Side-chain changes in a minibinder against a Streptomyces DUF5994 family protein

Target, a DUF5994 family protein from an unclassified Streptomyces: MPIGSMQATRPGAEEGPVRVRLVRRDLGPHWLDGVWWPRSHDLGKGLPGLLAALDERWPGISRITVSGPMWRMGPQEFRFGGRNIHINRAAATPRPNTICLVSYGVGRCDLLVVPPGATPDEARRLMDSVVGSDGARAGCPPR

Starting minibinder, 64 residues: HKEIEVERLSDNEVLVRLPSGIEFIAKLDKYGKFQFFDKNGKVYIPKSPPEEKEVLRKILELLQ

Modelled complex:
Amino acid sequence: MPIGSMQATRPGAEEGPVRVRLVRRDLGPHWLDGVWWPRSHDLGKGLPGLLAALDERWPGISRITVSGPMWRMGPQEFRFGGRNIHINRAAATPRPNTICLVSYGVGRCDLLVVPPGATPDEARRLMDSVVGSDGARAGCPPR
Amino acid sequence: HKEIEVERLSDNEVLVRLPSGIEFIAKLDKYGKFQFFDKNGKVYIPKSPPEEKEVLRKILELLQ
């Protein structure tokens, strides 16, 4: 029984469990907090699962920045949990393959975004490069 | 042609001054990530990944 079938109750949300891995406490400096593998280029479909997964560590995310060219056009406001989140689809971003999510008063979350069309082996390799194959982060440098 | 300047404020807090004149506090959270906050306590996001990488490098040198 797939867990993701219950997530289809949200209008426009992608089906299936969210594919995100977060860096645990590591031994060195890091700027990436994890890796997210969305199922499509539609940010509005991917965000509900992602935001739910991040809420414990980054409650009340209020601002999101992505590379505009990486994502399908869409509104600058996204409703989640009874609030509006501002989405900045930047035309030029210093980190085109990342998503930056900001929680008021707690901090920011930076995730590497795996292309939706990546194979499972490619996605696993990218996830391991950020969060390590054994769960320990190796201090991967920023792009 | 200024350099990034860092000044230790406590065991886990560092004042950072950018060549642009921007100042912020780098504070280590419980997950091991430095978070940046401006003078009003709001999350500060550096606009340049190379500059942010250099900021982190200088912070780690200072705190080692």
């Amino acid at each position: 029984m797939p867990i993701g079938s219950m997530q289809a109750t949200r209008p426009g949300a992608e089906e299936g469990p969210v594919r995100v891995r977060l860096v645990r406490r590591d031994l060195g400096p890091h700027w990436l907090d994890g890796v997210w593998w969305p199922r499509s280029h539609d940010l509005g479909k991917g965000l509900p699962g992602l935001l739910a997964a991040l809420d414990e560590r980054w409650p009340g995310i209020s601002r999101i920045t992505v590379s505009g060219p990486m994502w399908r056009m869409g509104p600058q406001e996204f409703r989640f949990g009874g609030r509006n989140i501002h989405i900045n689809r930047a035309a030029a971003t210093p980190r085109p393959n990342t998503i930056c999510l900001v929680s008021y008063g707690v901090g920011r979350c930076d995730l590497l975004v795996v292309p939706p069309g990546a194979t499972p082996d490619e996605a696993r390799r990218l996830m391991d490069s950020v969060v390590g194959s054994d769960g320990a982060r190796a201090g991967c440098p920023p792009r | 042609h200024k350099e990034i300047e860092v000044e230790r404020l406590s065991d886990n807090e560092v004042l950072v001054r950018l060549p642009s004149g921007i100042e912020f506090i780098a504070k280590l959270d419980k997950y091991g990530k430095f978070q940046f906050f401006d003078k009003n306590g709001k999350v500060y996001i550096p606009k340049s990944p190379p500059e942010e990488k250099e900021v982190l490098r200088k912070i780690l040198e200072l705190l080692q």

The site on the target includes a loop carrying P29, H30, W31 and D33, a largely strand-forming stretch from V102 to D110, the helical residue R57, and a loop carrying P94 and R95. The starting binder meets it with its fourth strand, nearby loops and its helix. All structures and binding effects described here are computed, and none has been measured. Each variant is made from, and compared with, the current lead, which is initially the starting design. Changed positions always belong to the binder.

K to E at position 47 with P to E at position 49 appears inconsequential for predicted binding. Loop residue 47 loses a glancing contact with target P94, while E49 lies against target P94 and R95 as the proline did. The added negative charge brings no salt bridge, and the starting design remains the current lead.

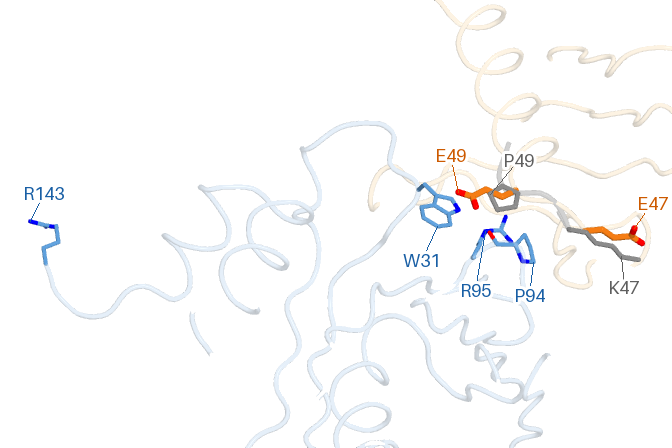
K to E at 47 and P to E at 49 near target P94 and R95, with old side chains gray, new ones orange and target residues blue. Throughout, dashed lines are the polar contacts of just the one model drawn; only those that persist from model to model count as bonds in the text.

F to V at position 34 with F to L at position 36 is predicted to make the design bind far better. Neither phenylalanine, both on the fourth strand, had a steady target contact. In a shifted pose, V34 and L36 both pack against target W31, binder G32 and V34 form backbone-to-backbone hydrogen bonds with target H30, and binder L28 reaches target P29. The smaller side chains may let the strand approach closely enough to pair with the target loop, although their separate effects are unknown. This variant becomes the current lead.

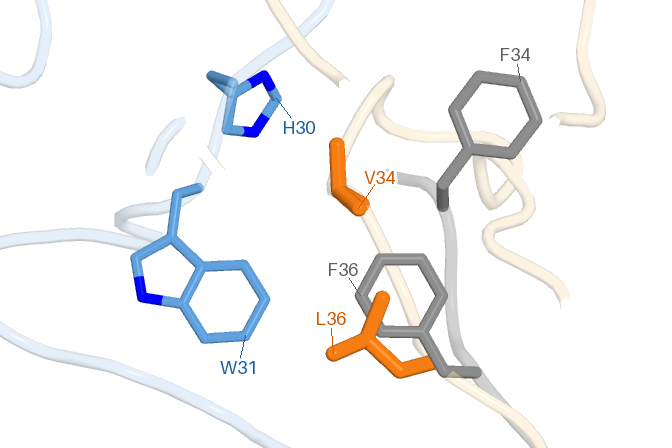
F to V at 34 and F to L at 36, with target H30 and W31.

Should Y to N at position 31 and P to A at position 49 be adopted, the target is expected to be held far more weakly. Binder loop residue 31 trades packing on target R57 for packing and a hydrogen bond with target R25, and binder V43 loses target Y104 and G107. Position 49 stays peripheral. An aromatic ring against the arginine may help to seat the binder.

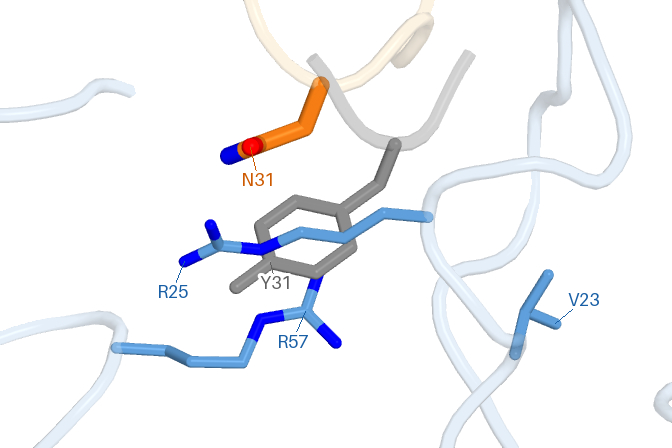
Y to N at 31, with target R25 and R57.

Following G to D at position 32 and E to D at position 52, the modelled complex is less stable. D32 keeps the hydrogen bonds to target H30 and adds contact with target G28, but D52 in the helix loses the salt bridge to target R108, perhaps for lack of reach. The pose shifts, bringing binder I45 to target R63 and Y104 and taking binder L36 off target W31.

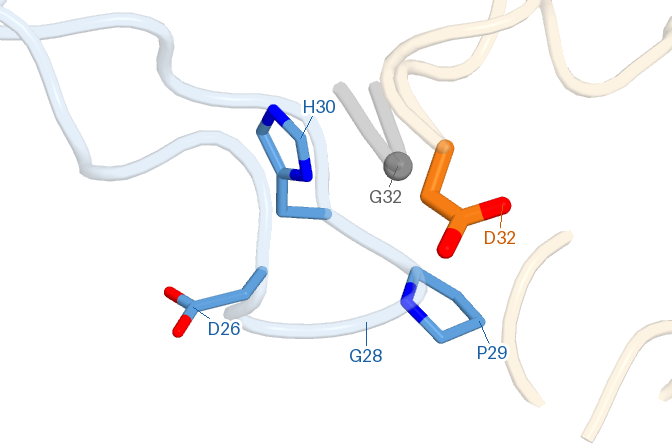
G to D at 32, with target G28, P29 and H30.

K to E at position 33 with K to R at position 53 appears highly detrimental to predicted binding, and no reliable pose emerges. Binder K33 formed salt bridges with target D33 and D110 and a hydrogen bond to the backbone of target W31, whereas K53 only grazed target R95. Repulsion between the new glutamate and those aspartates is a likely cause.

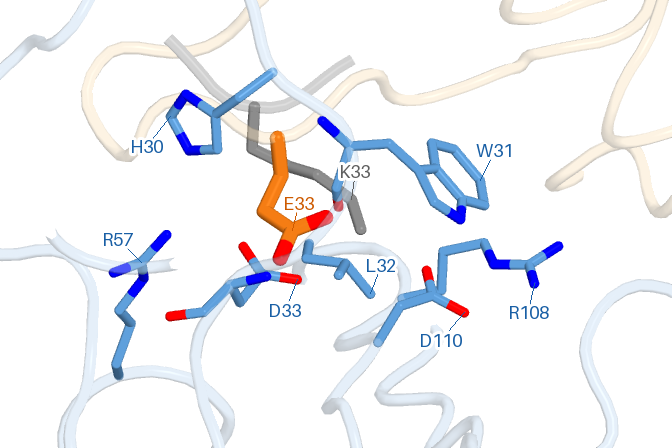
K to E at 33, overlaid on the earlier pose, with target W31, D33 and D110.

L to F at position 28 with G to S at position 32 is predicted to make the design bind far worse. The variant cannot be placed with confidence. In the current lead, L28 on the third strand rests on target P29 and G32 hydrogen-bonds to target H30, so extra bulk at either position may crowd that loop.

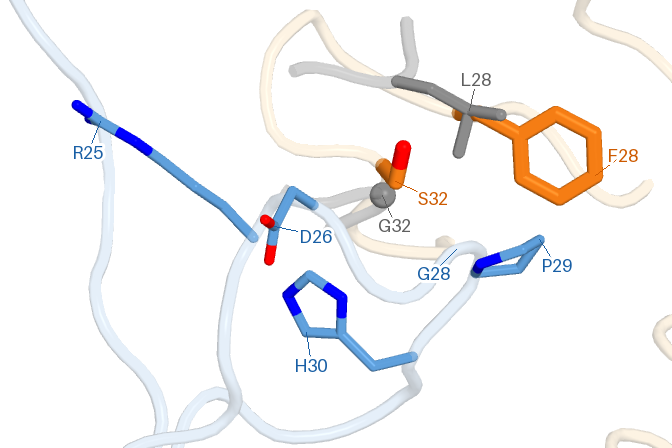
L to F at 28 and G to S at 32, with target P29 and H30.

With I to H at position 45 and L to A at position 60, the target is expected to be held more weakly. Loop residue 45 loses target R108, and helix residue 60 keeps target P29 but loses H30. Binder K33, Q35 and V43 also lose packing. New contacts, including a hydrogen bond from binder E52 to target W31, apparently do not compensate.

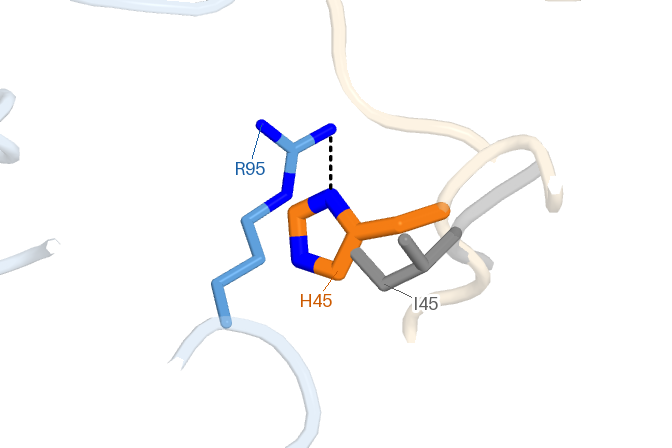
I to H at 45, with target R95 and the earlier binder overlaid on the new pose.

Following V to S at position 34 and E to D at position 52, the computed complex is far less stable and its geometry is uncertain. Serine offers little of the nonpolar surface that V34 placed against target W31, and aspartate may again fall short of target R108.

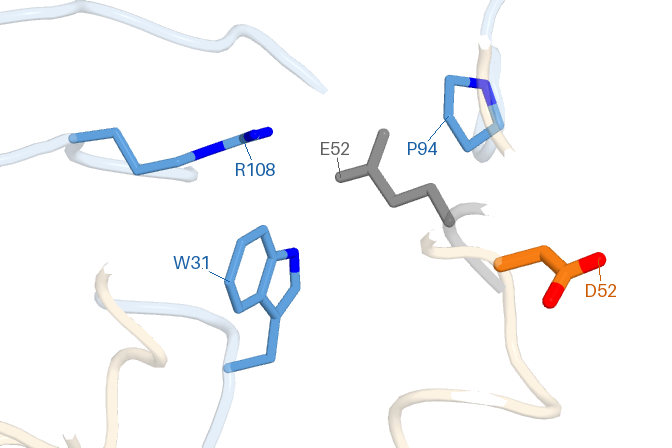
E to D at 52, overlaid on the earlier pose, with target W31, P94 and R108.

V to Y at position 34 with F to M at position 37 appears strongly detrimental in the prediction, leaving no dependable pose. Binder F37 only brushed target V106, while V34 hydrogen-bonded to target H30 and packed against W31. A large ring at 34 may obstruct that close approach.

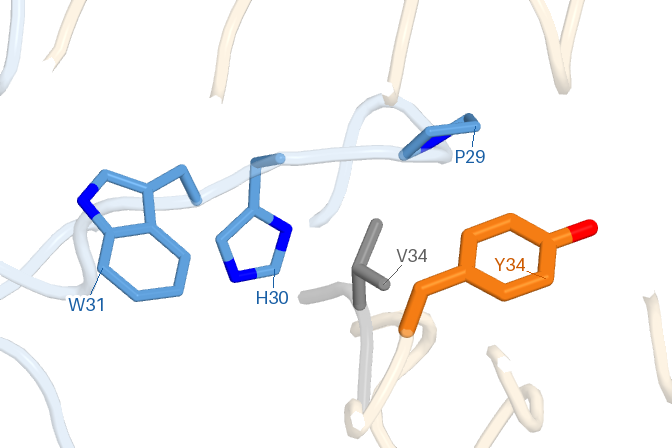
V to Y at 34, with target P29, H30 and W31.

D to E at position 29 with V to D at position 34 makes predicted binding far worse, with no trustworthy placement. Binder D29 had only marginal contact with target R57. The likelier cause is at 34, where an aspartate pressed against target W31 would have to shed water without an obvious charged partner.

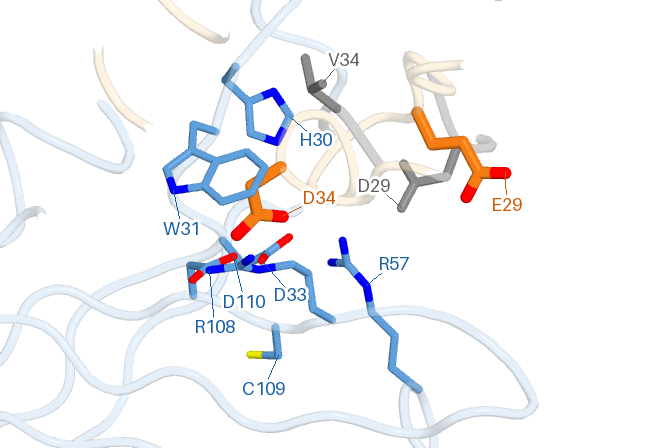
D to E at 29 and V to D at 34, overlaid on the earlier pose, with target H30, W31 and R57.

Should Q to L at position 35 and I to V at position 45 be adopted, the predicted hold on the target is far weaker, and the pose is unresolved. Binder Q35 lay against target G107 and hydrogen-bonded to the backbone of target R108, a bond that a leucine side chain cannot make. Valine may also reach R108 less well than isoleucine did.

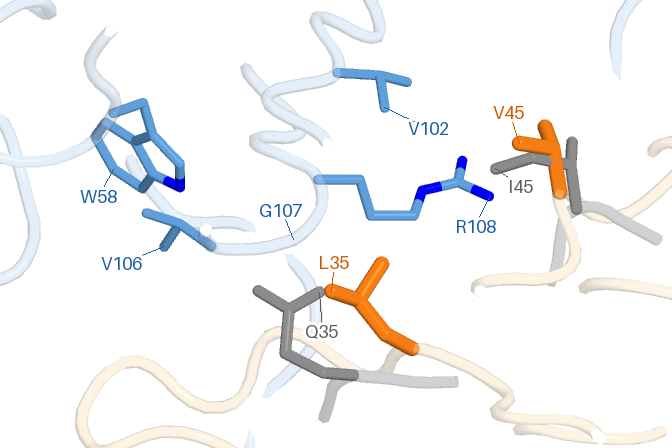
Q to L at 35 and I to V at 45, overlaid on the earlier pose, with target G107 and R108.

Following V to Y at position 34 and L to I at position 60, the modelled complex is far less stable, with no reliable arrangement. Tyrosine at 34 has now fared badly with different partner changes, which suggests a poor fit beside target W31. Branching nearer the helix backbone at 60 could also disturb packing on target P29 and H30.

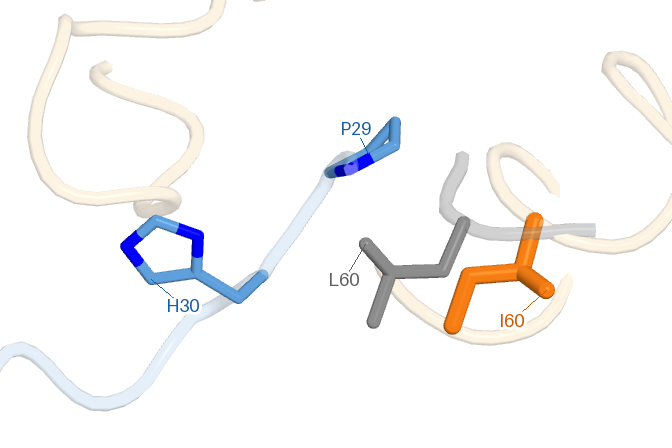
L to I at 60, overlaid on the earlier pose, with target P29 and H30.

L to V at position 28 with V to L at position 34 appears detrimental to predicted binding. V28 still meets target P29, and L34 retains the contacts with target H30 and W31, so these contacts do not explain the decline. Binder K33 and L60 both lose packing on target H30, which may reflect a looser fit.

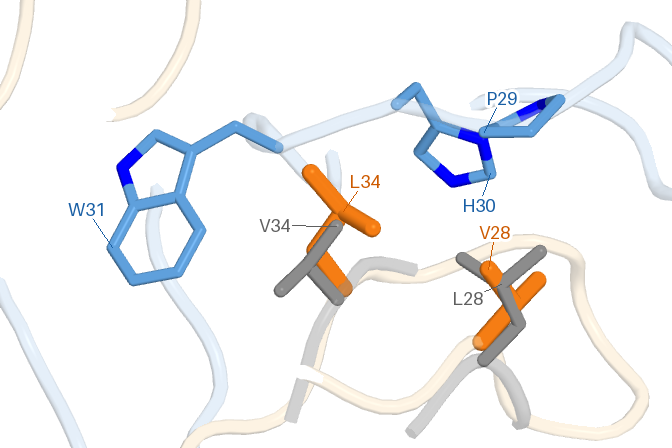
L to V at 28 and V to L at 34, with target P29, H30 and W31.

I to V at position 45 with E to G at position 52 is predicted to make the design bind far worse, and its placement is uncertain. Both original residues engaged target R108, one through packing and the other through a salt bridge. Glycine removes the charge and may also destabilize the helix.

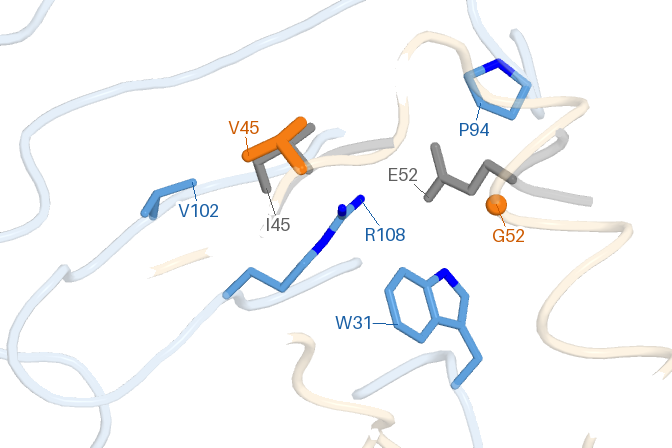
I to V at 45 and E to G at 52, overlaid on the earlier pose, with target V102 and R108.

With V to I at position 43 and P to F at position 49, the target is expected to be held more tightly. Loop residue I43 covers target Y104 and G107 as valine did, perhaps more fully, while F49 only skims target P94. Binder E52 now packs against target R95, giving up its salt bridge to target R108 but escaping the like charge of target D110. Either change could be responsible, and both are carried forward in the new current lead.

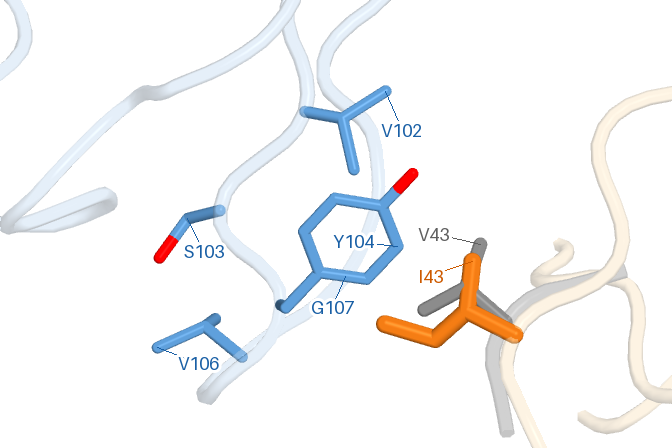
V to I at 43, with target V102, Y104 and G107.

Following L to K at position 28 and L to D at position 36, the computed complex is far less stable and lacks a credible pose. The leucines packed against target P29 and W31, respectively. Charged side chains are probably poor partners for these largely nonpolar rings.

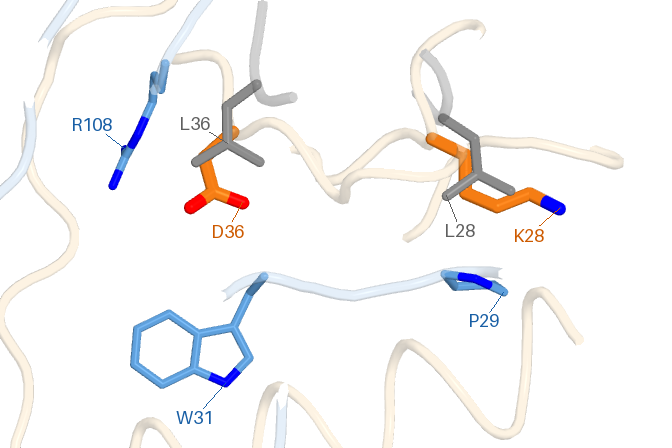
L to K at 28 and L to D at 36, with target P29 and W31.

Y to R at position 31 with V to F at position 34 appears highly detrimental to predicted binding, and the binder cannot be placed reliably. Arginine puts a positive charge where tyrosine lay against target R57. Phenylalanine restores the starting bulk at 34, which may hinder backbone pairing with target H30.

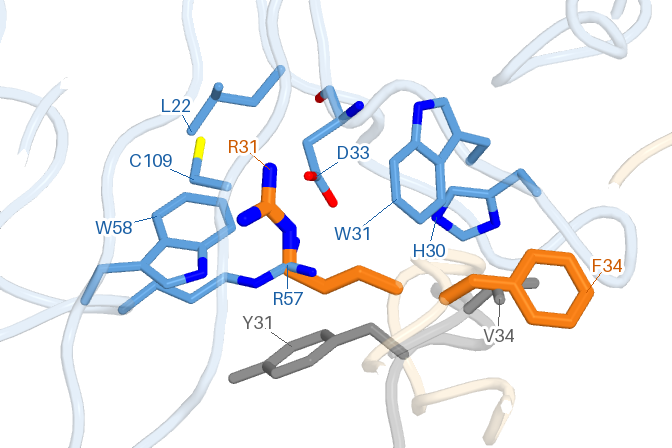
Y to R at 31 and V to F at 34, overlaid on the earlier pose, with target H30, W31 and R57.

F to Y at position 49 with K to M at position 53 makes predicted binding far worse. Y49 gains packing on target A92 and P94, but M53 loses the lysine's packing on target R143 and its hydrogen bond to that residue's backbone. Binder E52 also switches its salt bridge from target R95 back to R108. These shifts along the helix seem to outweigh the added loop contact.

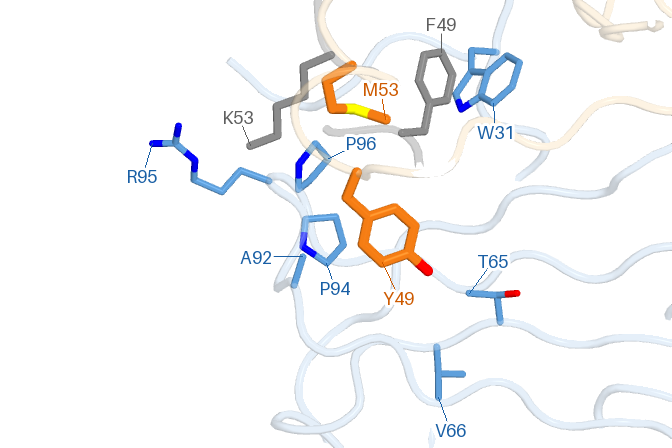
F to Y at 49 and K to M at 53, with target A92, P94 and R95 and the earlier binder overlaid on the new pose.

Should L to H at position 28 and P to E at position 50 be adopted, the target is expected to be held far more weakly. H28 scarcely reaches target P29, and loop residue 50 loses a faint contact with target P94. Binder E52 moves its packing from target R95 to W31, while binder K33 and I45 lose target H30 and V102, respectively. Poorer cover of P29 or a more flexible binder loop could underlie this rearrangement.

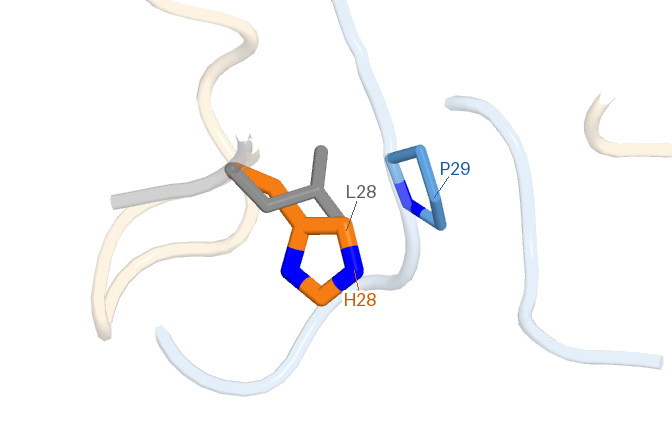
L to H at 28, with target P29.

The best design combines F to V at position 34, F to L at position 36, V to I at position 43 and P to F at position 49. It is predicted to bind far better than the starting design, and its interface is modelled with confidence.

Final sequence: HKEIEVERLSDNEVLVRLPSGIEFIAKLDKYGKVQLFDKNGKIYIPKSFPEEKEVLRKILELLQ

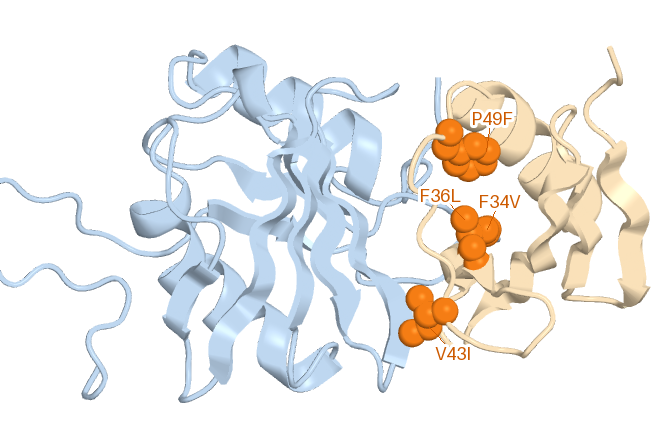
The final complex, with the target pale blue, the binder pale orange and side chains that differ from the start as orange spheres.

The predictions favor a binder strand that pairs with the backbone of target H30 through a glycine at 32 and a compact nonpolar residue at 34, where valine fares best. Around this pairing, binder V34, L36 and L56 cover target W31, and binder L28, L60 and L63 cover target P29. Binder Y31 lays its ring against target R57, and isoleucines at 43 and 45 meet the target stretch from V102 to R108. The favored polar residues are a lysine at 33 for target D33 and D110, a glutamine at 35 for the backbone of target R108, a glutamate at 52 for target R95, and a lysine at 53 for the backbone of target R143.

Because the changes come in pairs, preferences at single positions remain inferences. With that limit, the predictions disfavor aromatic, polar or charged residues at 34, replacement of the leucine at 28 or the glycine at 32, an acid at 33 or 36, a shorter side chain at 52, and loss of the ring at 31 or of the hydrogen-bond donors at 35 and 53.